# Antibody variants against a DUF2200 domain-containing protein

The target, a DUF2200 domain-containing protein: MNTTPKHDEQMAKLTFASVYPHYVTKIEKKGRTKDELHQVIEWLTGFDENKLQELINDKVTFKTFFEKATLNSNAHLIKGVICGYRIEDIQTPLTQQVRYLDKVVDELAKGKKMEKILRSE

The starting antibody Fv, numbered sequentially along each chain: VH: QVQLVQSGAEVKKPGSSVKVSCKASGYTITDGATNWVRQAPGQGLEYLGIIHLFYGILNYNEKFKGRVTITADKSTSTAYMELSSLRSEDTAVYYCARAPAFPSYTDEYEHVWGQGTMVTVSS VL: DVVMTQSPLSLPVTLGQPASISCRSSQSLEDSDGDTFLYWFQQRPGQSPRRLIYQASNRDSGVPDRFSGSGSGTDFTLKISRVEAEDVGVYYCMQGLQPQQTFGQGTKLEIK

Structure prediction before any mutation:
């Protein structure tokens, strides 16, 4: 089952700041650090630490978050199922971008080595 | 404590609709997925659908697509399931349940079910 | 749709004896990371279902250690090492890999 434009509309209304504490809790319960979380997010989005903190403080939507991002050129290597969807098959851009983020955070929580999370060609 | 409290039992005529509410307390409905499952008398469990407002997840069992509508209201922390064009075979107990949107969210949430809502469809 | 097949459908057991319930899926429940999306639920008479096991082998908080789950791919087992009176009820497996969640038919556990 593929996502629809309605999924992107719903995703566009959500803020990164509302997700961020859940990501922190998820990875810290598994012994990973906030610094590692930021490294993963920064790899995916091209943000530096200051920009990421600014976007959290400004409570930007996921639409704005990914509009301001420079998506890593290797993001397309992020594959697998998250939330019942195969990421590589997602047709709606914003939903796919959020699922890329969800997937790399999940990999961090599962103890995957950073060099495997941070895809290189 | 985390709880899901459902609306009361309903008796309905064929062809009508029913809307079951599921109010979350002890957590915000947007912090997890809400599953809807039914159980006809003496029968097993049957999935109806799932909603997670935060992740934009809204899926229905294709058997019920077109008859089931699942919504949620963040301000009241309440999920809803509406089943239209009721038939006698829709007589069942309807449950909501907290479910993770992610597999790993299971470590962060107490997994709970509502008490169930009996819906009886009879002439 | 992923078909979930349980056996046996009826399981009379003597108090204190072990019980074993099998669940098979029509396709693998593993994702690309090797996680297994197989769940076990218990429904005591007159009660709502309760999750016992998540991701094939992990007990939920508060579930006694006499319950264990095992298996991978398409073949899964729930075991109760020593059945107690409170274990009476119906047990369901469920797959959560596909958005269209599906349950097994249920296994009714009764005390002989």
């Amino acid at each position: 089952m593929n996502t629809t434009p309605k999924h992107d509309e719903q995703m566009a209304k959500l803020t990164f700041a509302s997700v961020y504490p859940h990501y922190v809790t998820k990875i810290e319960k598994k012994g990973r650090t906030k610094d590692e979380l930021h490294q993963v997010i920064e790899w995916l989005t091209g943000f530096d630490e200051n920009k990421l903190q600014e976007l959290i403080n400004d409570k930007v939507t996921f639409k704005t978050f990914f509009e301001k991002a420079t998506l890593n050129s290797n993001a397309h290597l992020i594959k697998g199922v998250i939330c019942g969807y195969r990421i590589e098959d997602i047709q709606t851009p914003l939903t796919q971008q959020v699922r890329y983020l969800d997937k790399v955070v999940d990999e961090l929580a599962k103890g995957k080595k950073m060099e495997k999370i941070l895809r290189s060609e | 404590q985390v709880q899901l409290v459902q609306s009361g039992a309903e008796v309905k005529k064929p062809g009508s609709s029913v809307k079951v509410s599921c109010k979350a307390s002890g957590y915000t409905i947007t912090d997890g997925a809400t599953n809807w499952v039914r159980q006809a008398p003496g029968q097993g469990l049957e999935y109806l659908g799932i909603i997670h407002l935060f992740y934009g997840i809204l899926n229905y069992n294709e058997k019920f697509k077109g008859r089931v509508t699942i919504t949620a209201d963040k301000s009241t922390s309440t999920a809803y399931m509406e089943l239209s064009s009721l038939r006698s075979e829709d007589t069942a107990v309807y449950y909501c349940a907290r479910a993770p949107a992610f597999p790993s969210y299971t470590d962060e949430y107490e997994h709970v079910w509502g008490q169930g809502t009996m819906v009886t469809v009879s002439s | 749709d992923v078909v979930m097949t349980q056996s046996p459908l009826s399981l009379p057991v003597t108090l204190g004896q072990p019980a074993s319930i099998s669940c098979r899926s029509s396709q693998s429940l593993e994702d690309s990371d090797g996680d297994t999306f197989l769940y076990w639920f218990q429904q005591r008479p007159g009660q709502s279902p309760r999750r016992l096991i998540y991701q094939a082998s992990n007990r939920d908080s508060g579930v006694p250690d006499r319950f264990s789950g095992s298996g991978s791919g398409t073949d899964f087992t729930l075991k109760i090492s020593r059945v107690e009176a409170e274990d009476v009820g119906v047990y369901y497996c469920m797959q959560g890999l596909q958005p269209q969640q599906t349950f097994g038919q249920g296994t009714k556990l009764e005390i002989k």

All structures and binding effects here were predicted by computation, not measured in experiments.

## Heavy F102→Y / light D31→R / light L97→I

The first candidate changed CDR-H3, CDR-L1 and CDR-L3. The starting antibody could not be placed reliably on the target, so the original contacts were unknown. Predicted binding strength was lower than for the start, which remained the parent sequence. The candidate's placement was also uncertain, leaving no structural explanation.

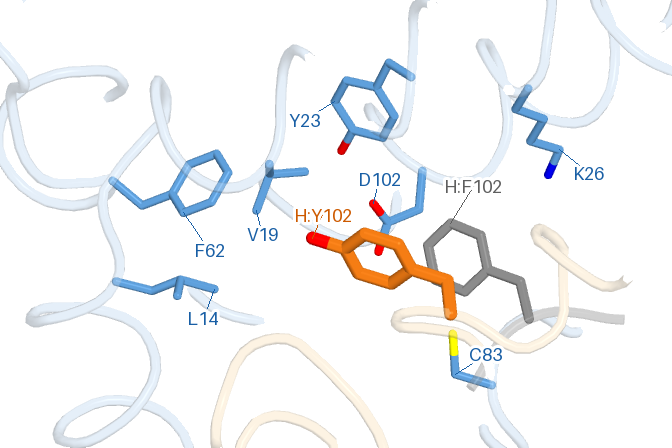
Heavy F102→Y, with the old side chain gray, the new one orange, and target residues including V19, Y23 and D102 blue. Throughout, dashed lines are the polar contacts of just the one model drawn; the text follows the consensus of the predictions, so the two can differ.

## Heavy H52→Y

This mutation replaced a CDR-H2 histidine whose contacts were likewise unknown. Next to the parent sequence, the candidate was predicted to bind far better, and it became the new parent. The antibody now had a defined pose, with heavy Y52 against target C83. The larger ring probably supplied packing that histidine could not.

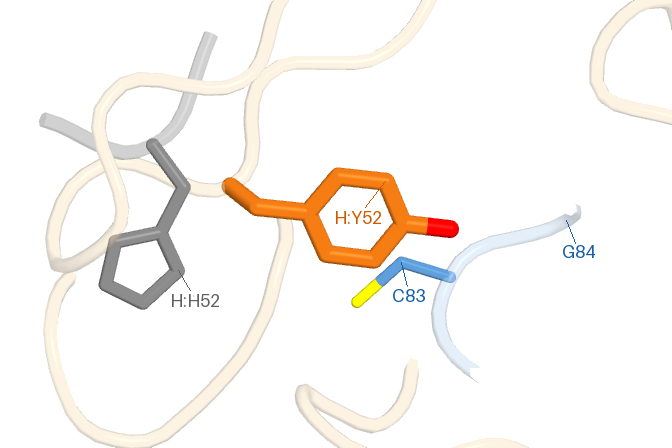
Heavy H52→Y with target C83 and G84.

## Light Q98→Y

Light Q98, in CDR-L3, only grazed target G84 and R86. In terms of predicted binding, tyrosine was a step backward and was dropped. It formed a hydrogen bond to target R86, but light D31 stopped packing against target V81, a loss that may have outweighed the new bond.

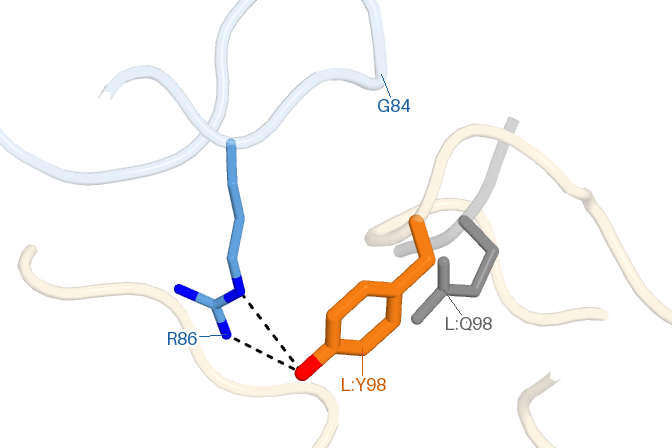
Light Q98→Y with target G84 and R86.

## Light D33→G

In CDR-L1, light D33 formed a salt bridge with target K103 but sat near the negatively charged target E107. Modelled binding strength with glycine seemed about level with the parent sequence, which stayed in place. Glycine merely brushed target K79 and G80. Removing an attraction and a repulsion together may have left little net change.

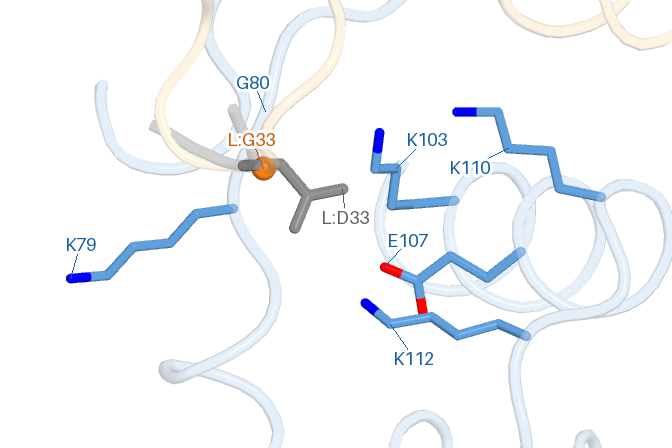
Light D33→G with target K79, G80, K103 and E107.

## Light D35→Y

Further along CDR-L1, light D35 made salt bridges to target K103 and K110. The tyrosine candidate was expected to bind worse than the parent sequence and was set aside. The ring rested against target K110, but both salt bridges disappeared and the pose shifted. These lysines apparently preferred a negative partner.

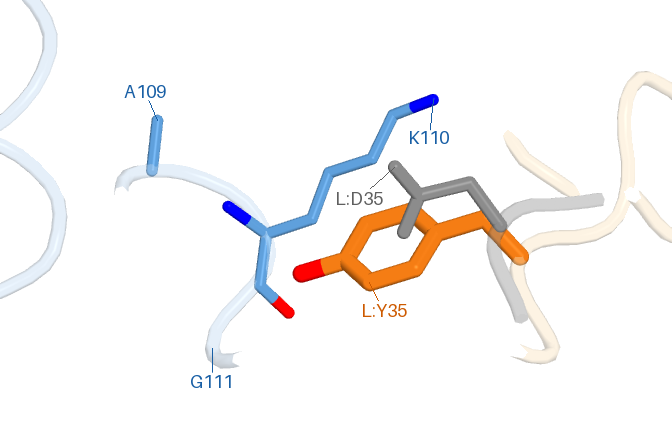
Light D35→Y with target A109, K110 and G111, the old binder overlaid on the new pose.

## Heavy Y55→P / N59→R / T106→V

In CDR-H2, heavy Y55 packed against target M11 and D102, hydrogen-bonding to the latter, while heavy N59 hydrogen-bonded to target Y85. Heavy T106, in CDR-H3, skimmed target K26 and D106. For computed binding, the trio was a large step backward and was rejected. No reliable pose remained. Proline's lack of an aromatic ring and hydroxyl was a plausible cause, but no mutation was tested alone.

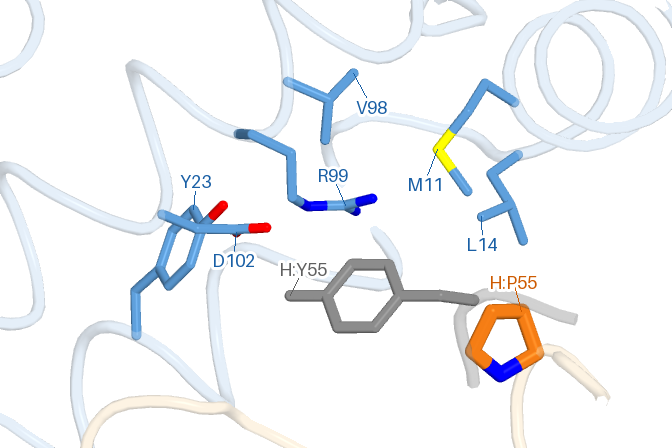
Heavy Y55→P overlaid on the earlier pose, with target residues including M11, L14 and D102.

## Heavy P103→V

Heavy P103, in CDR-H3, lay against target I82. Predicted affinity with valine was roughly unchanged, and the parent sequence kept proline. Valine packed against target K26 and D106 instead, seemingly trading one contact for others of similar worth.

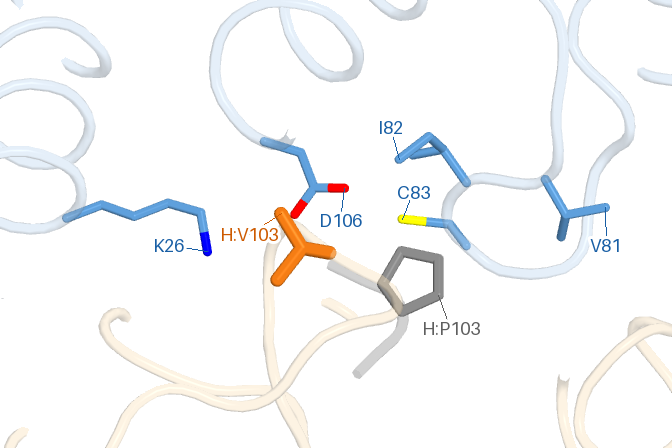
Heavy P103→V with target K26, I82 and D106.

## Heavy T106→N / light S32→Y / light P99→L

Heavy T106 lightly touched target K26 and D106. Light S32 met target K79 and hydrogen-bonded to target E88, while light P99 packed against target M1, G84 and Y85. Compared with the parent sequence, this candidate was modelled to bind worse and was not kept.

The new side chains retained similar contacts, minus the bond to target E88 and the touch on target D106. Elsewhere, heavy N59 lost its bond to target Y85, and light D35 approached the like-charged target D106. Any of these changes might have contributed.

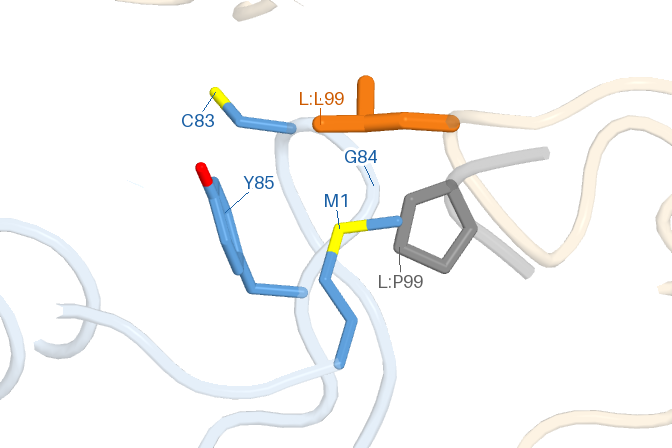
Light P99→L with target M1, C83, G84 and Y85.

## Light F37→H

Light F37, in CDR-L1, sat against target V81. Histidine was a major setback for predicted binding, so phenylalanine stayed. The complex could no longer be modelled with confidence. A smaller, more polar ring was probably a poor partner for the nonpolar valine.

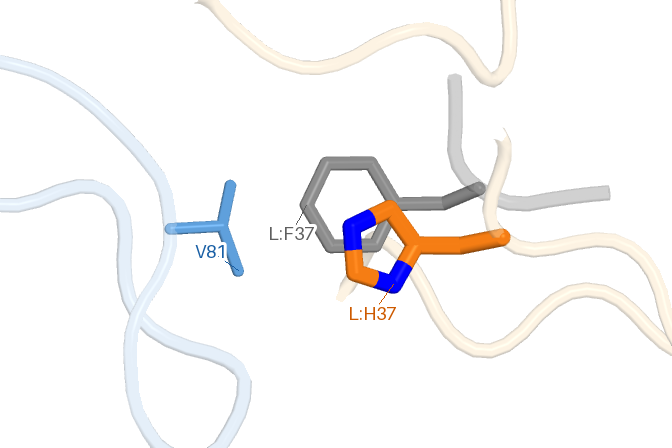
Light F37→H with target V81.

## Heavy Y52→V

Heavy Y52 packed against target C83. Computed binding strength with valine was far lower than for the parent sequence, and tyrosine was retained. The pose became uncertain, as it had been with histidine, suggesting that this position needed tyrosine's reach and broad ring.

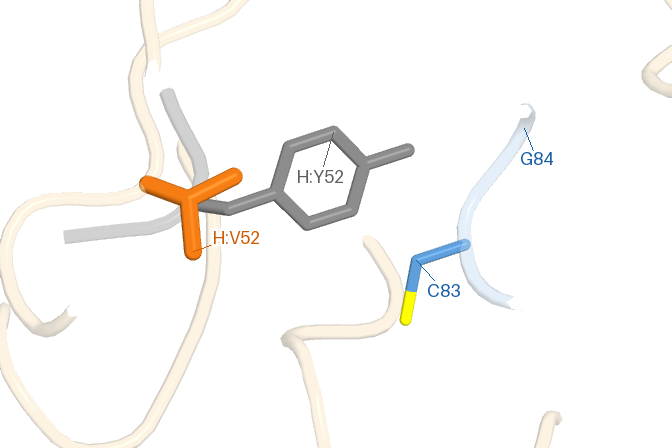
Heavy Y52→V with target C83 and G84.

## Light L97→V

Light L97, in CDR-L3, leaned on target V81. The valine candidate was predicted to bind better than the parent sequence and replaced it. Valine made only glancing contact with target V81, G84 and R86, but heavy I57 gained packing against target H7, and heavy N59 against target Y85. The shorter side chain may have let CDR-H2 settle closer.

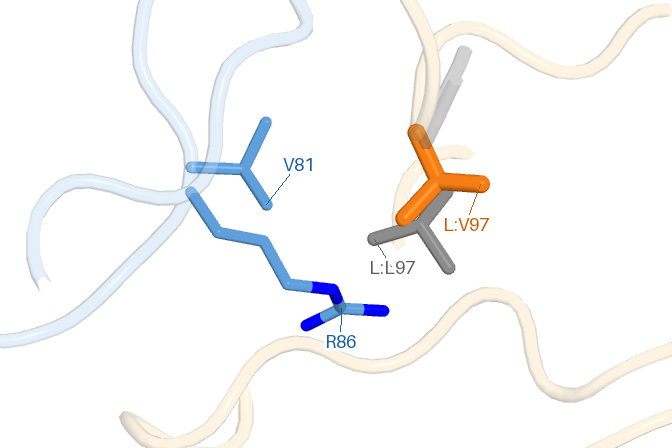
Light L97→V with target V81 and R86.

## Heavy Y109→D / light D33→G / light G96→S

Heavy Y109, in CDR-H3, had no consistent target contact. Light D33 formed salt bridges with target K103 and K112 near target E107, and light G96 grazed target V81 and G84. In terms of modelled binding, the combination was an improvement, and all three mutations were carried forward.

Heavy D109 formed a salt bridge with target K29, while light G33 and S96 made only faint contacts. CDR-H3 gained packing against target V19, H22 and D106, though some other contacts were lost. Light D33→G had been neutral in an earlier parent, making the new salt bridge a plausible, unproven contributor.

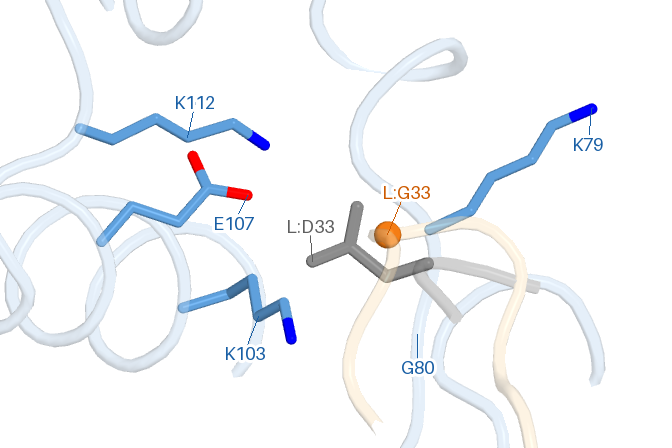
Light D33→G with target K79, G80, K103, E107 and K112.

## Heavy D109→G

This mutation replaced the aspartate paired with target K29. Expected binding strength was lower than for the parent sequence, so aspartate stayed. Glycine made no lasting contact, which supported a role for the salt bridge, although added loop flexibility could also have mattered.

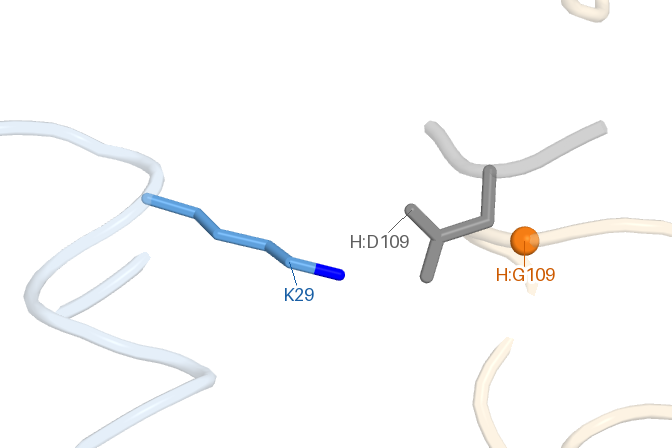
Heavy D109→G with target K29.

## Light D35→H

Light D35 still bridged target K103 and K110, with the acidic target D106 nearby. Next to the parent sequence, the histidine candidate was predicted to bind far worse and was discarded. Histidine scarcely reached the lysines, and heavy N59 lost its contacts with target Y85. As with tyrosine, losing the negative charge was the likely cost.

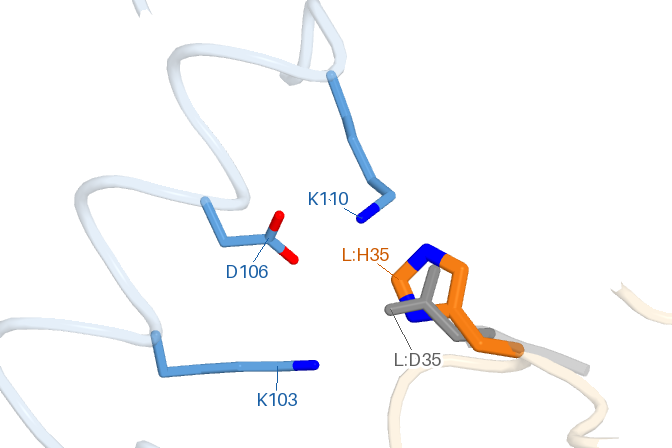
Light D35→H with target K103, D106 and K110.

## Heavy F54→T / light D31→Y / light Q98→Y

Heavy F54 packed against target V19 and H22. Light D31 lay on target G80 and V81, hydrogen-bonded to the latter's backbone and paired with target K103. Light Q98 brushed target G84. For predicted binding, the set was a large step backward and was dropped.

Threonine contacted target L14 instead, both tyrosines met target R86, and heavy Y52 lost its packing on target C83. Light Q98→Y had already been unfavorable alone, but the contacts given up at the other two positions probably added to the loss.

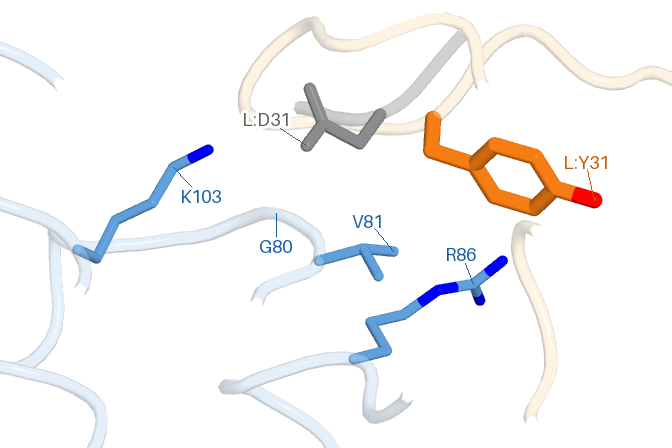
Light D31→Y with target G80, V81, R86 and K103.

## Light S32→G

Light S32 rested against target K79. Computed binding strength with glycine was higher than for the parent sequence, and the mutation was kept. Glycine hardly touched that lysine, but the backbones of light D31 and G33 gained hydrogen bonds to target R86 and K103, respectively. A more flexible loop may have allowed these bonds, offsetting the lost salt bridge between light D31 and target K103.

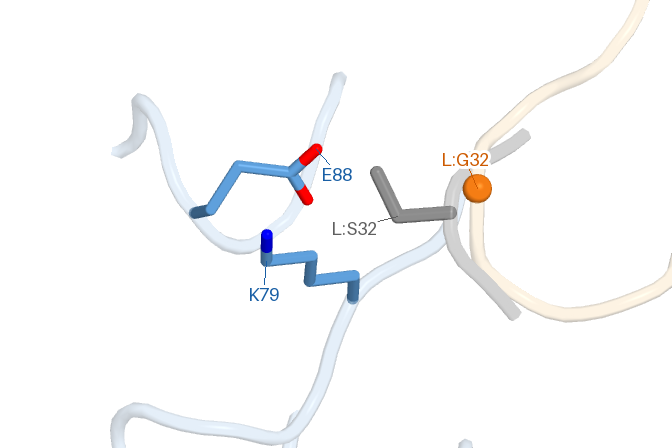
Light S32→G with target K79 and E88.

## Heavy H52→Y / Y109→D and light S32→G / D33→G / G96→S / L97→V

The best design overall carried these six mutations. It had a confidently modelled interface and was predicted to bind far better than the start.

Its sequence: VH: QVQLVQSGAEVKKPGSSVKVSCKASGYTITDGATNWVRQAPGQGLEYLGIIYLFYGILNYNEKFKGRVTITADKSTSTAYMELSSLRSEDTAVYYCARAPAFPSYTDEDEHVWGQGTMVTVSS VL: DVVMTQSPLSLPVTLGQPASISCRSSQSLEDGGGDTFLYWFQQRPGQSPRRLIYQASNRDSGVPDRFSGSGSGTDFTLKISRVEAEDVGVYYCMQSVQPQQTFGQGTKLEIK

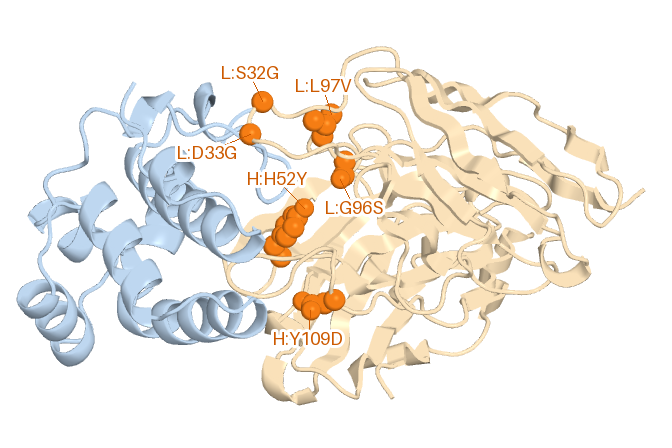
The final complex, with the target pale blue, the binder pale orange and side chains that differ from the start as orange spheres.

## What this target wants from a binder

The predictions favored large aromatic side chains against the target's V81–C83 loop, most clearly tyrosine at heavy 52 and phenylalanine at light 37. Nearby, heavy I57 packed against target C83, heavy N59 supplied hydrogen bonds, and light P99 covered target G84 and Y85. The rings of heavy F54, Y55, F102 and P103 lay against the target's helices, though their individual importance was less certain, and valine was tolerated at heavy 103 in an earlier parent.

They also favored acidic residues facing target lysines, above all light D35 by K103 and K110. Aspartate beat glycine at heavy 109, although its bridge to target K29 was not among the final model's main contacts. Small residues suited light 32 and 97, while light D31 held the backbone of target V81.

The changes to avoid, by these predictions, were shrinking the aromatic anchors, removing the charge at light 35, and placing tyrosine at light 98, where an added hydrogen bond still left modelled binding weaker.